Engineer: What surface does this nanobody cover on its target, an Mth938-like domain-containing protein from Legionellaceae?

Analyst: A strand, the helix that follows it and nearby loops, where greasy side chains lie among charged ones. All structures and binding effects here are predictions from modelled interfaces, not measurements.

Engineer: The target, possibly one domain of a longer protein, is: MEIQLESTEPHTIRSYSDQSVLVSDKTLYHSCIISRQSIQTTWPIHTIEELTVDHLAALLQDKPDVIILGHTGKPTLLPHIASELSKQKIGIECMPLGAACRTFNVLLSEHRAVVLGIILAG

The starting nanobody is: QVQLQESGGGLVQAGGSLRLSCVASGRVSSNMSYVWFRQAPGKERKFVAAIFLSGTAYAESVKGRFTISRDNAKNTVHLQMNSLKPEDTAVYYCHSLDYSTDEDYWGKGTQVTVSS

This is the structural model for those sequences.
């Protein structure tokens, strides 16, 4: 699915599928973390259900005020993780991969401190 | 399966206030987020405010002036718009996203006109 681009931000998500995302002219086939500042390609997670507090360090690296998690599994709530991040005034929201990419692009274009975590099975 | 209907738009002088409502009907679930977008004539649709299951987000141009809220018992989302400026003039659209189905829905929009 190609995303109609409104922003010239270099880390805008260009397209996505259930197996990949296209950002900065690179197609990424594995779970990754994207922010205005960085693209991290070494995030060793394959399903939303395996996300733990230990995985949060990579999401927090660029000091977000909101984290968007995109995945291809069933709808999932992360109440323990959300509670821990709320203590730091950081929001986290899980949504389908496509919605996450579109939401990230919108927030990125408005100069928000946003981080996108993309969870792929590959 | 979900219909969105916006209301509360109109003509207001700069510095005034309006409250927009978006009522969701049909197969509304508890796993939905809502976003207000706006579109000025000849311009692209732009993000205004979002209400997620776990929090809210605002465009920088409206932060401190606009407040998004939800009433889950009535399946209604509100956008309280204070200190309105002529640059807020636009058609305001309600958008919802169902996390269960990855389906999104759009309302038909409501016109907001802020005169100087």
């Amino acid at each position: 699915m190609e995303i109609q681009l409104e922003s010239t931000e270099p880390h805008t998500i260009r397209s996505y599928s259930d197996q990949s995302v296209l950002v900065s002219d690179k197609t990424l086939y594995h779970s990754c973390i994207i922010s205005r500042q960085s693209i991290q390609t070494t995030w060793p997670i394959h399903t939303i259900e395996e996300l733990t507090v230990d995985h949060l360090a990579a999401l927090l690296q660029d000091k977000p005020d909101v984290i968007i998690l995109g995945h291809t599994g069933k709808p999932t709530l992360l109440p323990h993780i959300a509670s821990e991040l709320s203590k730091q005034k950081i929001g986290i929201e899980c949504m389908p991969l496509g919605a996450a990419c579109r939401t990230f692009n919108v927030l990125l274009s408005e100069h928000r401190a946003v981080v996108l975590g993309i969870i792929l099975a590959g | 399966q979900v219909q969105l209907q916006e209301s509360g738009g109109g003509l207001v002088q700069a510095g005034g206030s309006l409250r927009l409502s978006c009522v969701a009907s049909g197969r509304v679930s508890s796993n939905m987020s809502y976003v207000w977008f706006r579109q000025a004539p000849g311009k692209e649709r732009k993000f205004v405010a979002a209400i997620f299951l776990s929090g809210t987000a605002y465009a920088e141009s409206v932060k401190g002036r606009f407040t998004i809220s939800r009433d889950n018992a009535k399946n209604t989302v509100h956008l309280q718009m204070n200190s309105l400026k002529p640059e807020d003039t636009a058609v305001y659209y309600c958008h919802s996203l169902d996390y269960s189905t990855d389906e999104d829905y759009w309302g038909k929009g409501t016109q907001v006109t802020v005169s100087s």

Numbering runs straight along each chain, without an antibody scheme. The first design makes Y99L and S100V in CDR3. Y99 hydrogen-bonds to target E93 and rests against M95 and P96, while S100 grazes P75. What happens?

Analyst: Predicted affinity is lower, so the starting design remains the template, the best so far and the base for further edits. The variant has no reliable placement. Leucine cannot make tyrosine's hydrogen bond, which may matter, but either edit could be responsible.

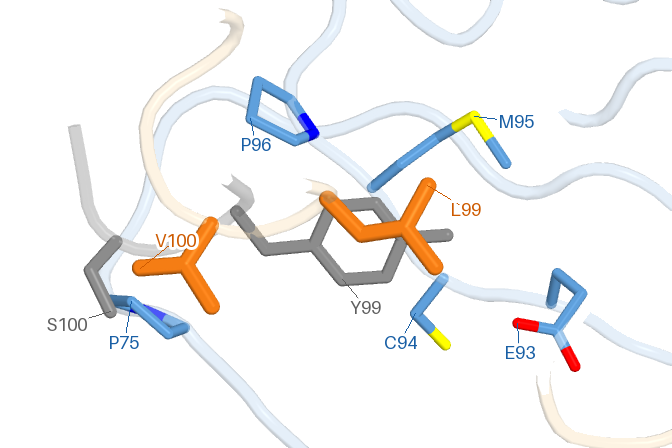
Y99L and S100V near target P75, E93, M95 and P96, with old side chains gray, new ones orange and target residues blue. Here and below, any dashes link polar atoms that lie close in one sampled model; some don't hold up in repeat predictions, and the text doesn't count them.

Engineer: What about Y58H in CDR2, where the tyrosine only brushes target R112?

Analyst: The modelled interaction gets weaker, and its geometry is uncertain. So faint a contact doesn't explain the loss.

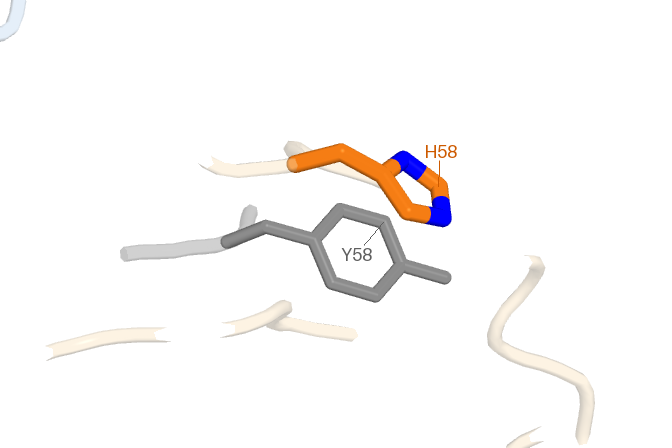
Y58H, with no target residue near enough to draw.

Engineer: And Y58A with F52L? F52, also in CDR2, lies against target E93, M95 and T103.

Analyst: Predicted binding is greatly reduced, with no dependable pose. Leucine may cover that patch less well than a flat ring, though removing Y58 could contribute too.

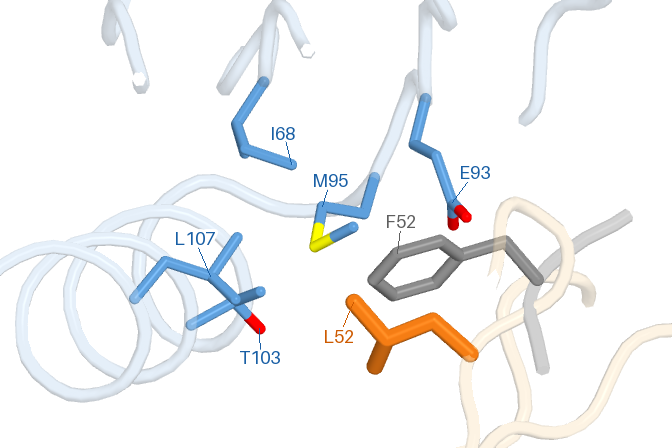
F52L beside target E93, M95, T103 and L107.

Engineer: S54 in CDR2 hydrogen-bonds to the target's I92 backbone and to E93. How does S54Y fare?

Analyst: Predicted affinity is much higher, and this becomes the template. Y54 keeps the backbone hydrogen bond to E93 and settles against target A82 and E93. Framework F37 gains contact with target V106, while Y99 loses some packing. The surface the ring buries probably outweighs serine's lost hydrogen bonds.

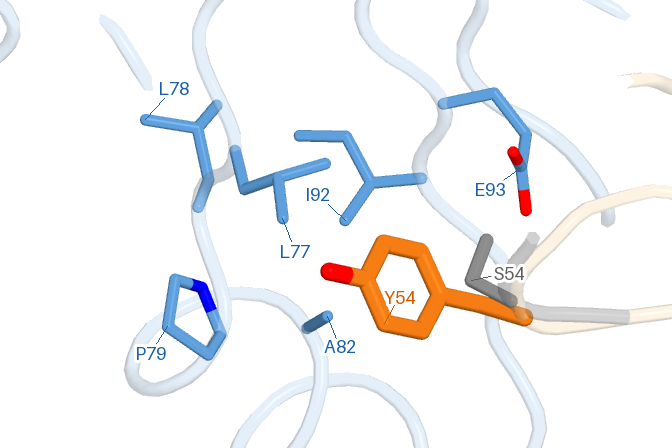
S54Y among target L78, P79, A82, I92 and E93.

Engineer: Take F52V and A59K in CDR2. F52 now contacts target E93, T103 and L107, and A59 touches E110.

Analyst: The predicted effect is strongly negative, and the binder cannot be placed with confidence. Lysine might seem to suit E110, but the pair again removes the F52 ring, a plausible though unisolated cause.

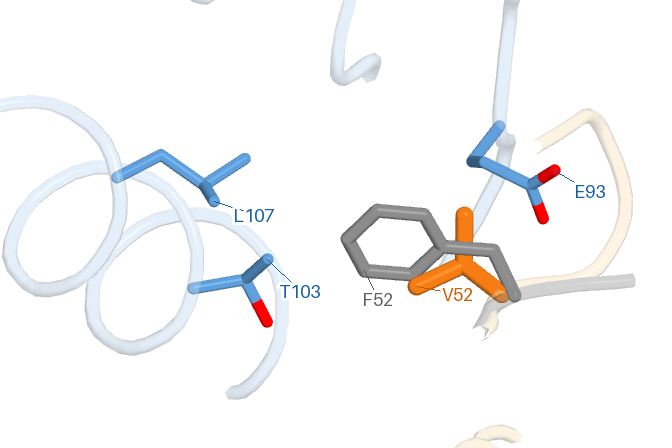
F52V laid onto the earlier design's pose, near target E93, T103 and L107.

Engineer: In CDR3, L97 sits against target A99, and D104 just reaches M1. What do L97Y and D104G do?

Analyst: The modelled interaction gets much weaker, leaving no trustworthy pose. A ring may crowd the target helix, or glycine may loosen the loop.

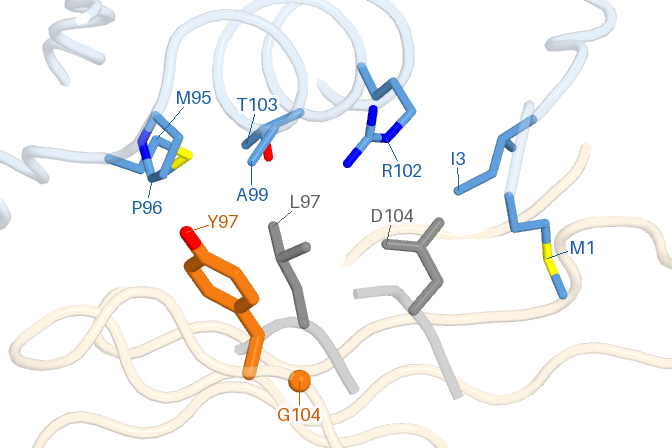
L97Y and D104G near target M1, A99, R102 and T103.

Engineer: Suppose that lightly touching D104 changes alone, as D104Y.

Analyst: That is predicted to be harmful. The tyrosine only skims target R102. Aspartate forms a salt bridge with R102 in the starting model, but not in this template, so the contacts leave the loss unexplained.

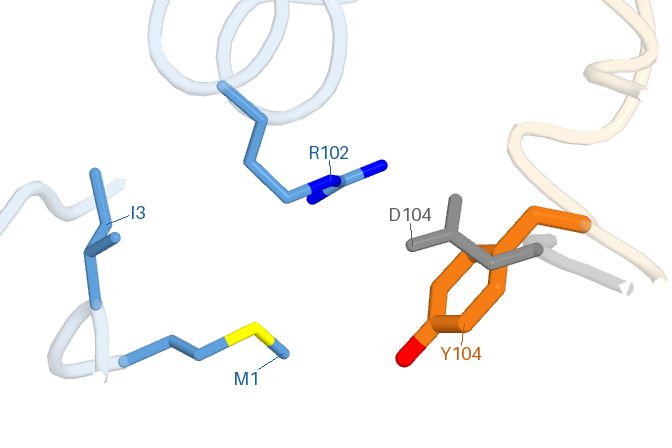
D104Y near target M1, I3 and R102.

Engineer: How about L97H with Y99V? L97 meets target A99, while Y99 contacts M95 and hydrogen-bonds to E93.

Analyst: Predicted affinity is far lower, and the placement is unreliable. Valine offers less surface than tyrosine, and histidine's rigid ring may fit poorly, but their effects can't be separated.

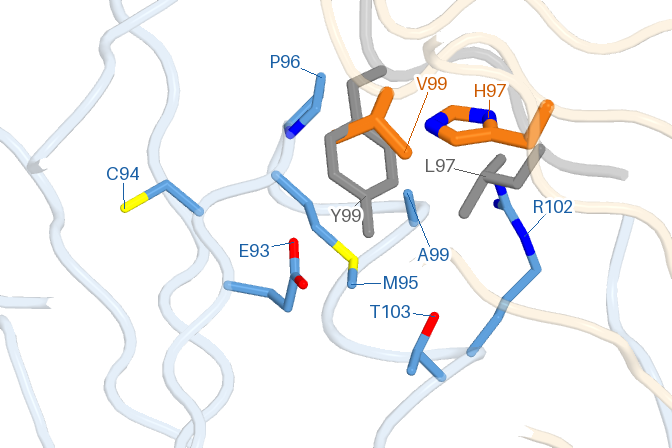
L97H and Y99V facing target E93, M95, A99 and T103.

Engineer: And L97D with Y99I, replacing those same two residues?

Analyst: Here predicted binding is sharply reduced, without a credible pose. Aspartate could put a charge against nonpolar A99. Every design lacking Y99 also scores worse, which suggests its ring matters, although it never changes alone.

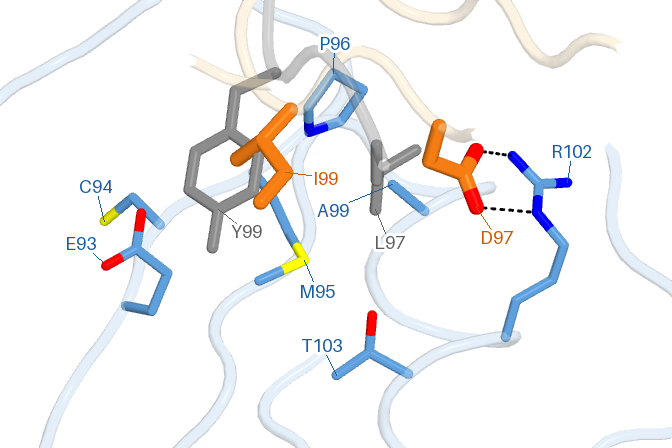
L97D and Y99I facing target E93, M95, A99 and R102.

Engineer: Consider L53Y in CDR2 with S100I. L53 bonds to target E93 through its backbone, and S100 grazes P75.

Analyst: Predicted binding is essentially unchanged, so the template stays. Y53 keeps the backbone bond and meets target L77, while I100 makes no lasting contact. Y54 gains contacts with L78 and P79, but A59 leaves E110 and Y99 loses its hydrogen bond. Gains and losses may cancel.

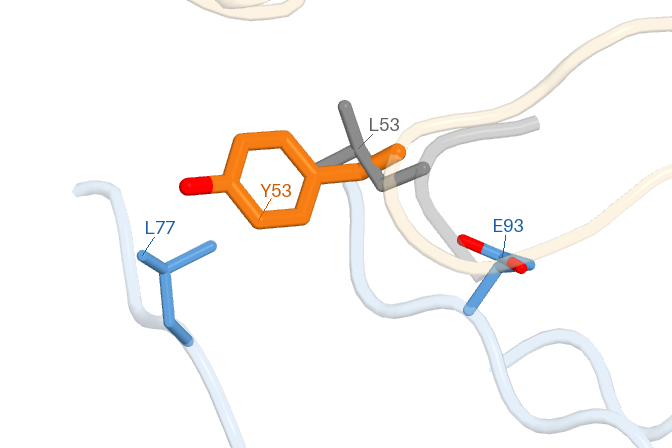
L53Y beside target L77 and E93.

Engineer: What of N31L in CDR1 with A57I in CDR2? N31 brushes target L77, and A57 brushes L107 and H111.

Analyst: The modelled interaction gets stronger, and both edits enter the template. I57 nestles against target V66, L107 and R112, whereas L31 only skims P75 and L77. Y58 gains a backbone hydrogen bond to R112, and Y54 one to the L78 backbone, though contacts including Y99's bond to E93 disappear. Filling the greasy patch at V66 and L107 seems the likelier cause, but this pair cannot establish that.

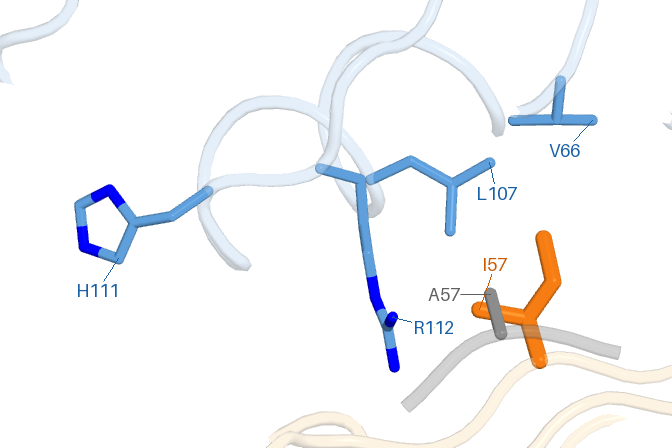
A57I near target V66, L107, H111 and R112.

Engineer: L97 still leans on target A99. What does L97Q do?

Analyst: The predicted effect is positive, making this the new template. Q97 keeps the A99 contact and hydrogen-bonds to target R102 and T103. Nearby, Y99 reaches A99 and D102 bonds to the G98 backbone. A slender, flexible side chain may fit this helix better than branched leucine.

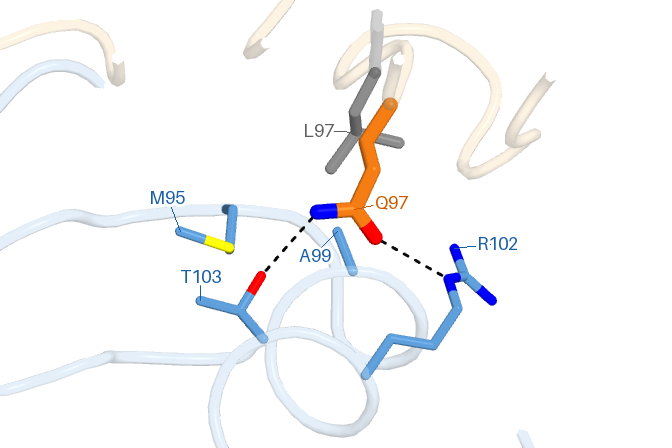
L97Q against target A99, R102 and T103.

Engineer: Then Y54G with Q97A? Y54 contacts target L78, P79, A82 and E93, and Q97 holds A99, R102 and T103.

Analyst: Predicted affinity drops steeply, and no pose is convincing. Trimming both side chains presumably empties two contact sites, with each one's share unknown.

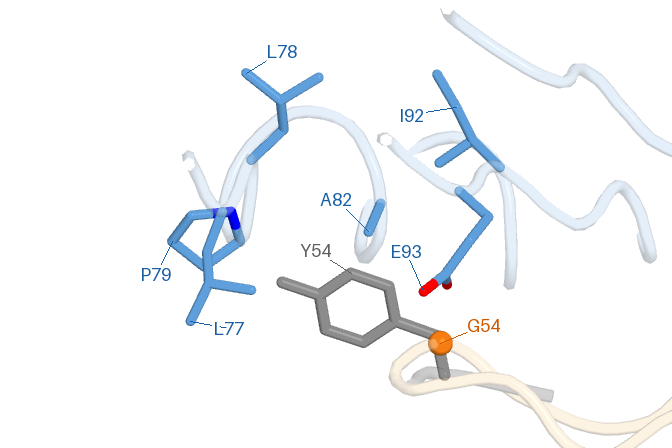
Y54G near target L78, P79, A82 and E93.

Engineer: In this template D104 lies against target R102 and forms a salt bridge with it. What does D104Y do here?

Analyst: It is predicted to be harmless, with no gain to carry forward. Tyrosine rests against R102, perhaps compensating for the lost bridge. The edit is unfavorable in the earlier template, so its effect seems to depend on its surroundings.

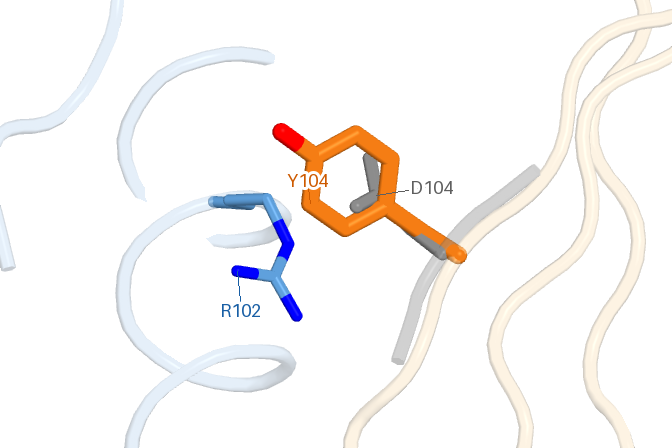
D104Y beside target R102.

Engineer: D102 in CDR3 touches target P96 and G98, hydrogen-bonds to the G98 and A99 backbone, and pairs with R102. What about D102G?

Analyst: The modelled interaction becomes far weaker, and the pose is in doubt. A carboxylate suits exposed backbone NH groups at the start of a helix, especially beside an arginine. Glycine probably removes that anchor.

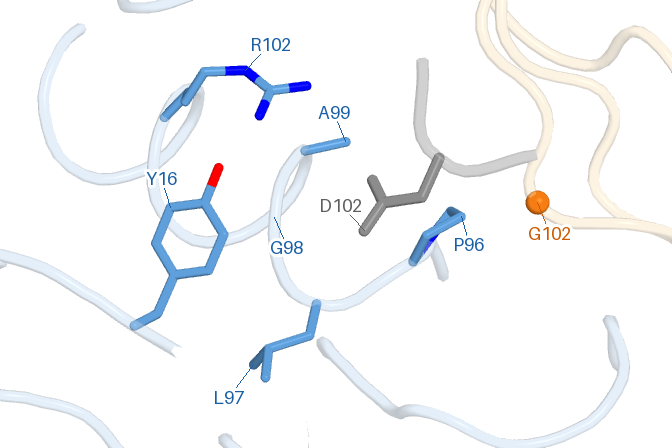
D102G near target P96, G98, A99 and R102.

Engineer: I57 sits against target V66 and L107. How does I57T compare?

Analyst: Predicted binding is heavily reduced. Threonine hardly reaches L107 and R112, and several CDR3 contacts disappear, despite a new salt bridge from binder E60 to target R112. The patch appears to need more nonpolar bulk than threonine or alanine supplies.

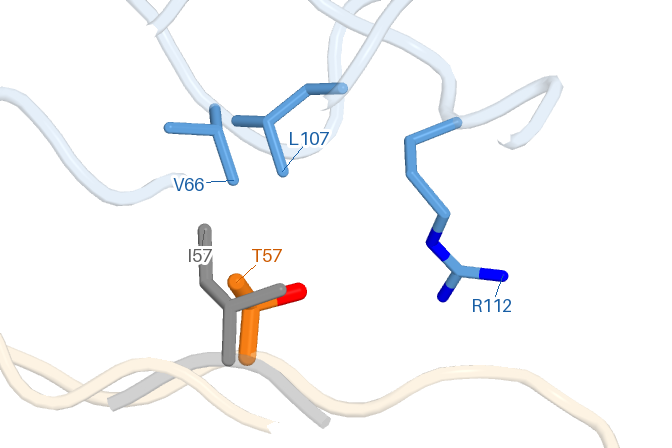
I57T near target V66, L107 and R112.

Engineer: And D102G together with D104G? Both aspartates pair with target R102, and D102 also holds the helix backbone.

Analyst: The predicted effect is severely negative, with no secure placement. D102G alone already costs a lot, so this says little about D104.

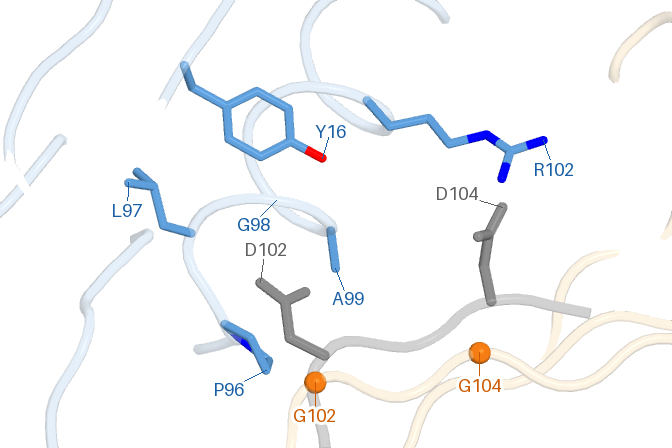
D102G and D104G near target P96, G98, A99 and R102.

Engineer: What does Q97M do, given glutamine's contact with target A99 and its hydrogen bonds to R102 and T103?

Analyst: Predicted affinity is about the same, and the template keeps Q97. Methionine retains the A99 contact without those hydrogen bonds, and Y99 and D102 lose some contacts. The long, unbranched shape the two share may matter more than polarity.

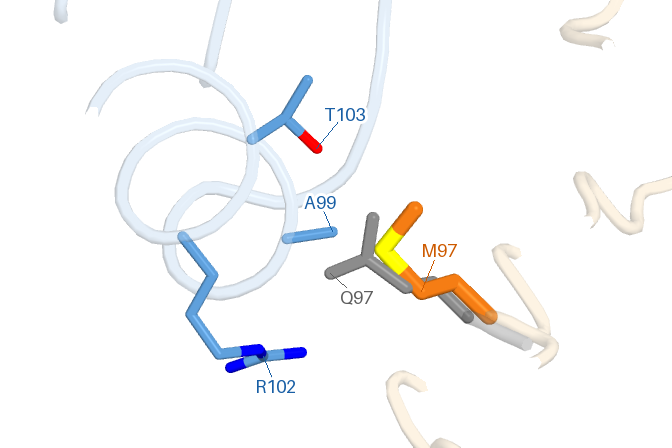
Q97M against target A99, R102 and T103.

Engineer: L31 now rests against target P75. What about L31G?

Analyst: Predicted binding is practically unchanged, and L31 stays. Glycine makes no persistent contact, so this position seems to add little. That points to A57I as the main source of the pair's earlier gain.

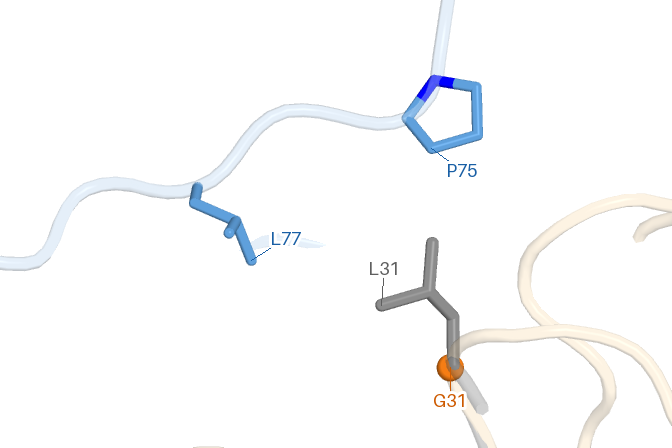
L31G near target P75 and L77.

Engineer: Which design is best overall?

Analyst: The one carrying N31L, S54Y, A57I and L97Q. Its predicted binding is greatly improved over the start, and its interface is modelled with confidence.

Its sequence is: QVQLQESGGGLVQAGGSLRLSCVASGRVSSLMSYVWFRQAPGKERKFVAAIFLYGTIYAESVKGRFTISRDNAKNTVHLQMNSLKPEDTAVYYCHSQDYSTDEDYWGKGTQVTVSS

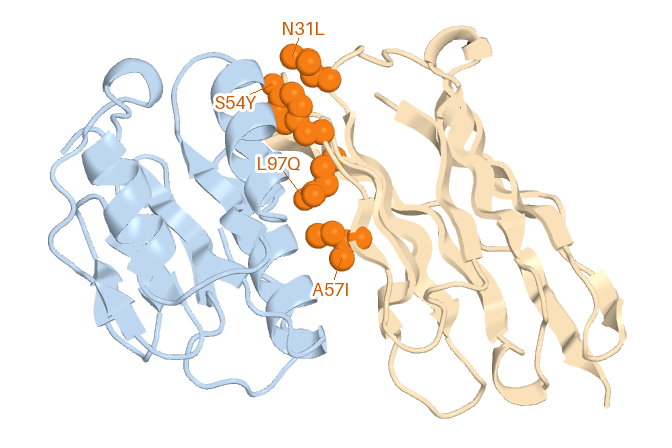
The final complex, with the target pale blue, the binder pale orange and side chains that differ from the start as orange spheres.

Engineer: So what does this target want from a binder?

Analyst: The predictions favor tyrosine at binder position 54, against target L78, P79 and A82, and a bulky nonpolar residue like isoleucine at 57, against V66 and L107. Between them, the CDR2 backbone hydrogen-bonds to target E93. In CDR3 they favor aspartate at 102, where the target helix begins, and flexible glutamine or methionine at 97. Framework F37 and F47 cover target V106.

They also favor keeping Y58, along with F52 and Y99 over target M95, though the evidence for those two comes only from paired edits. Position 31 looks tolerant, and 104 depends on the template. Avoid shrinking 57 or stripping the side chain from 102, and be wary of rings or aspartate at 97, which appear only in pairs with much lower predicted affinity.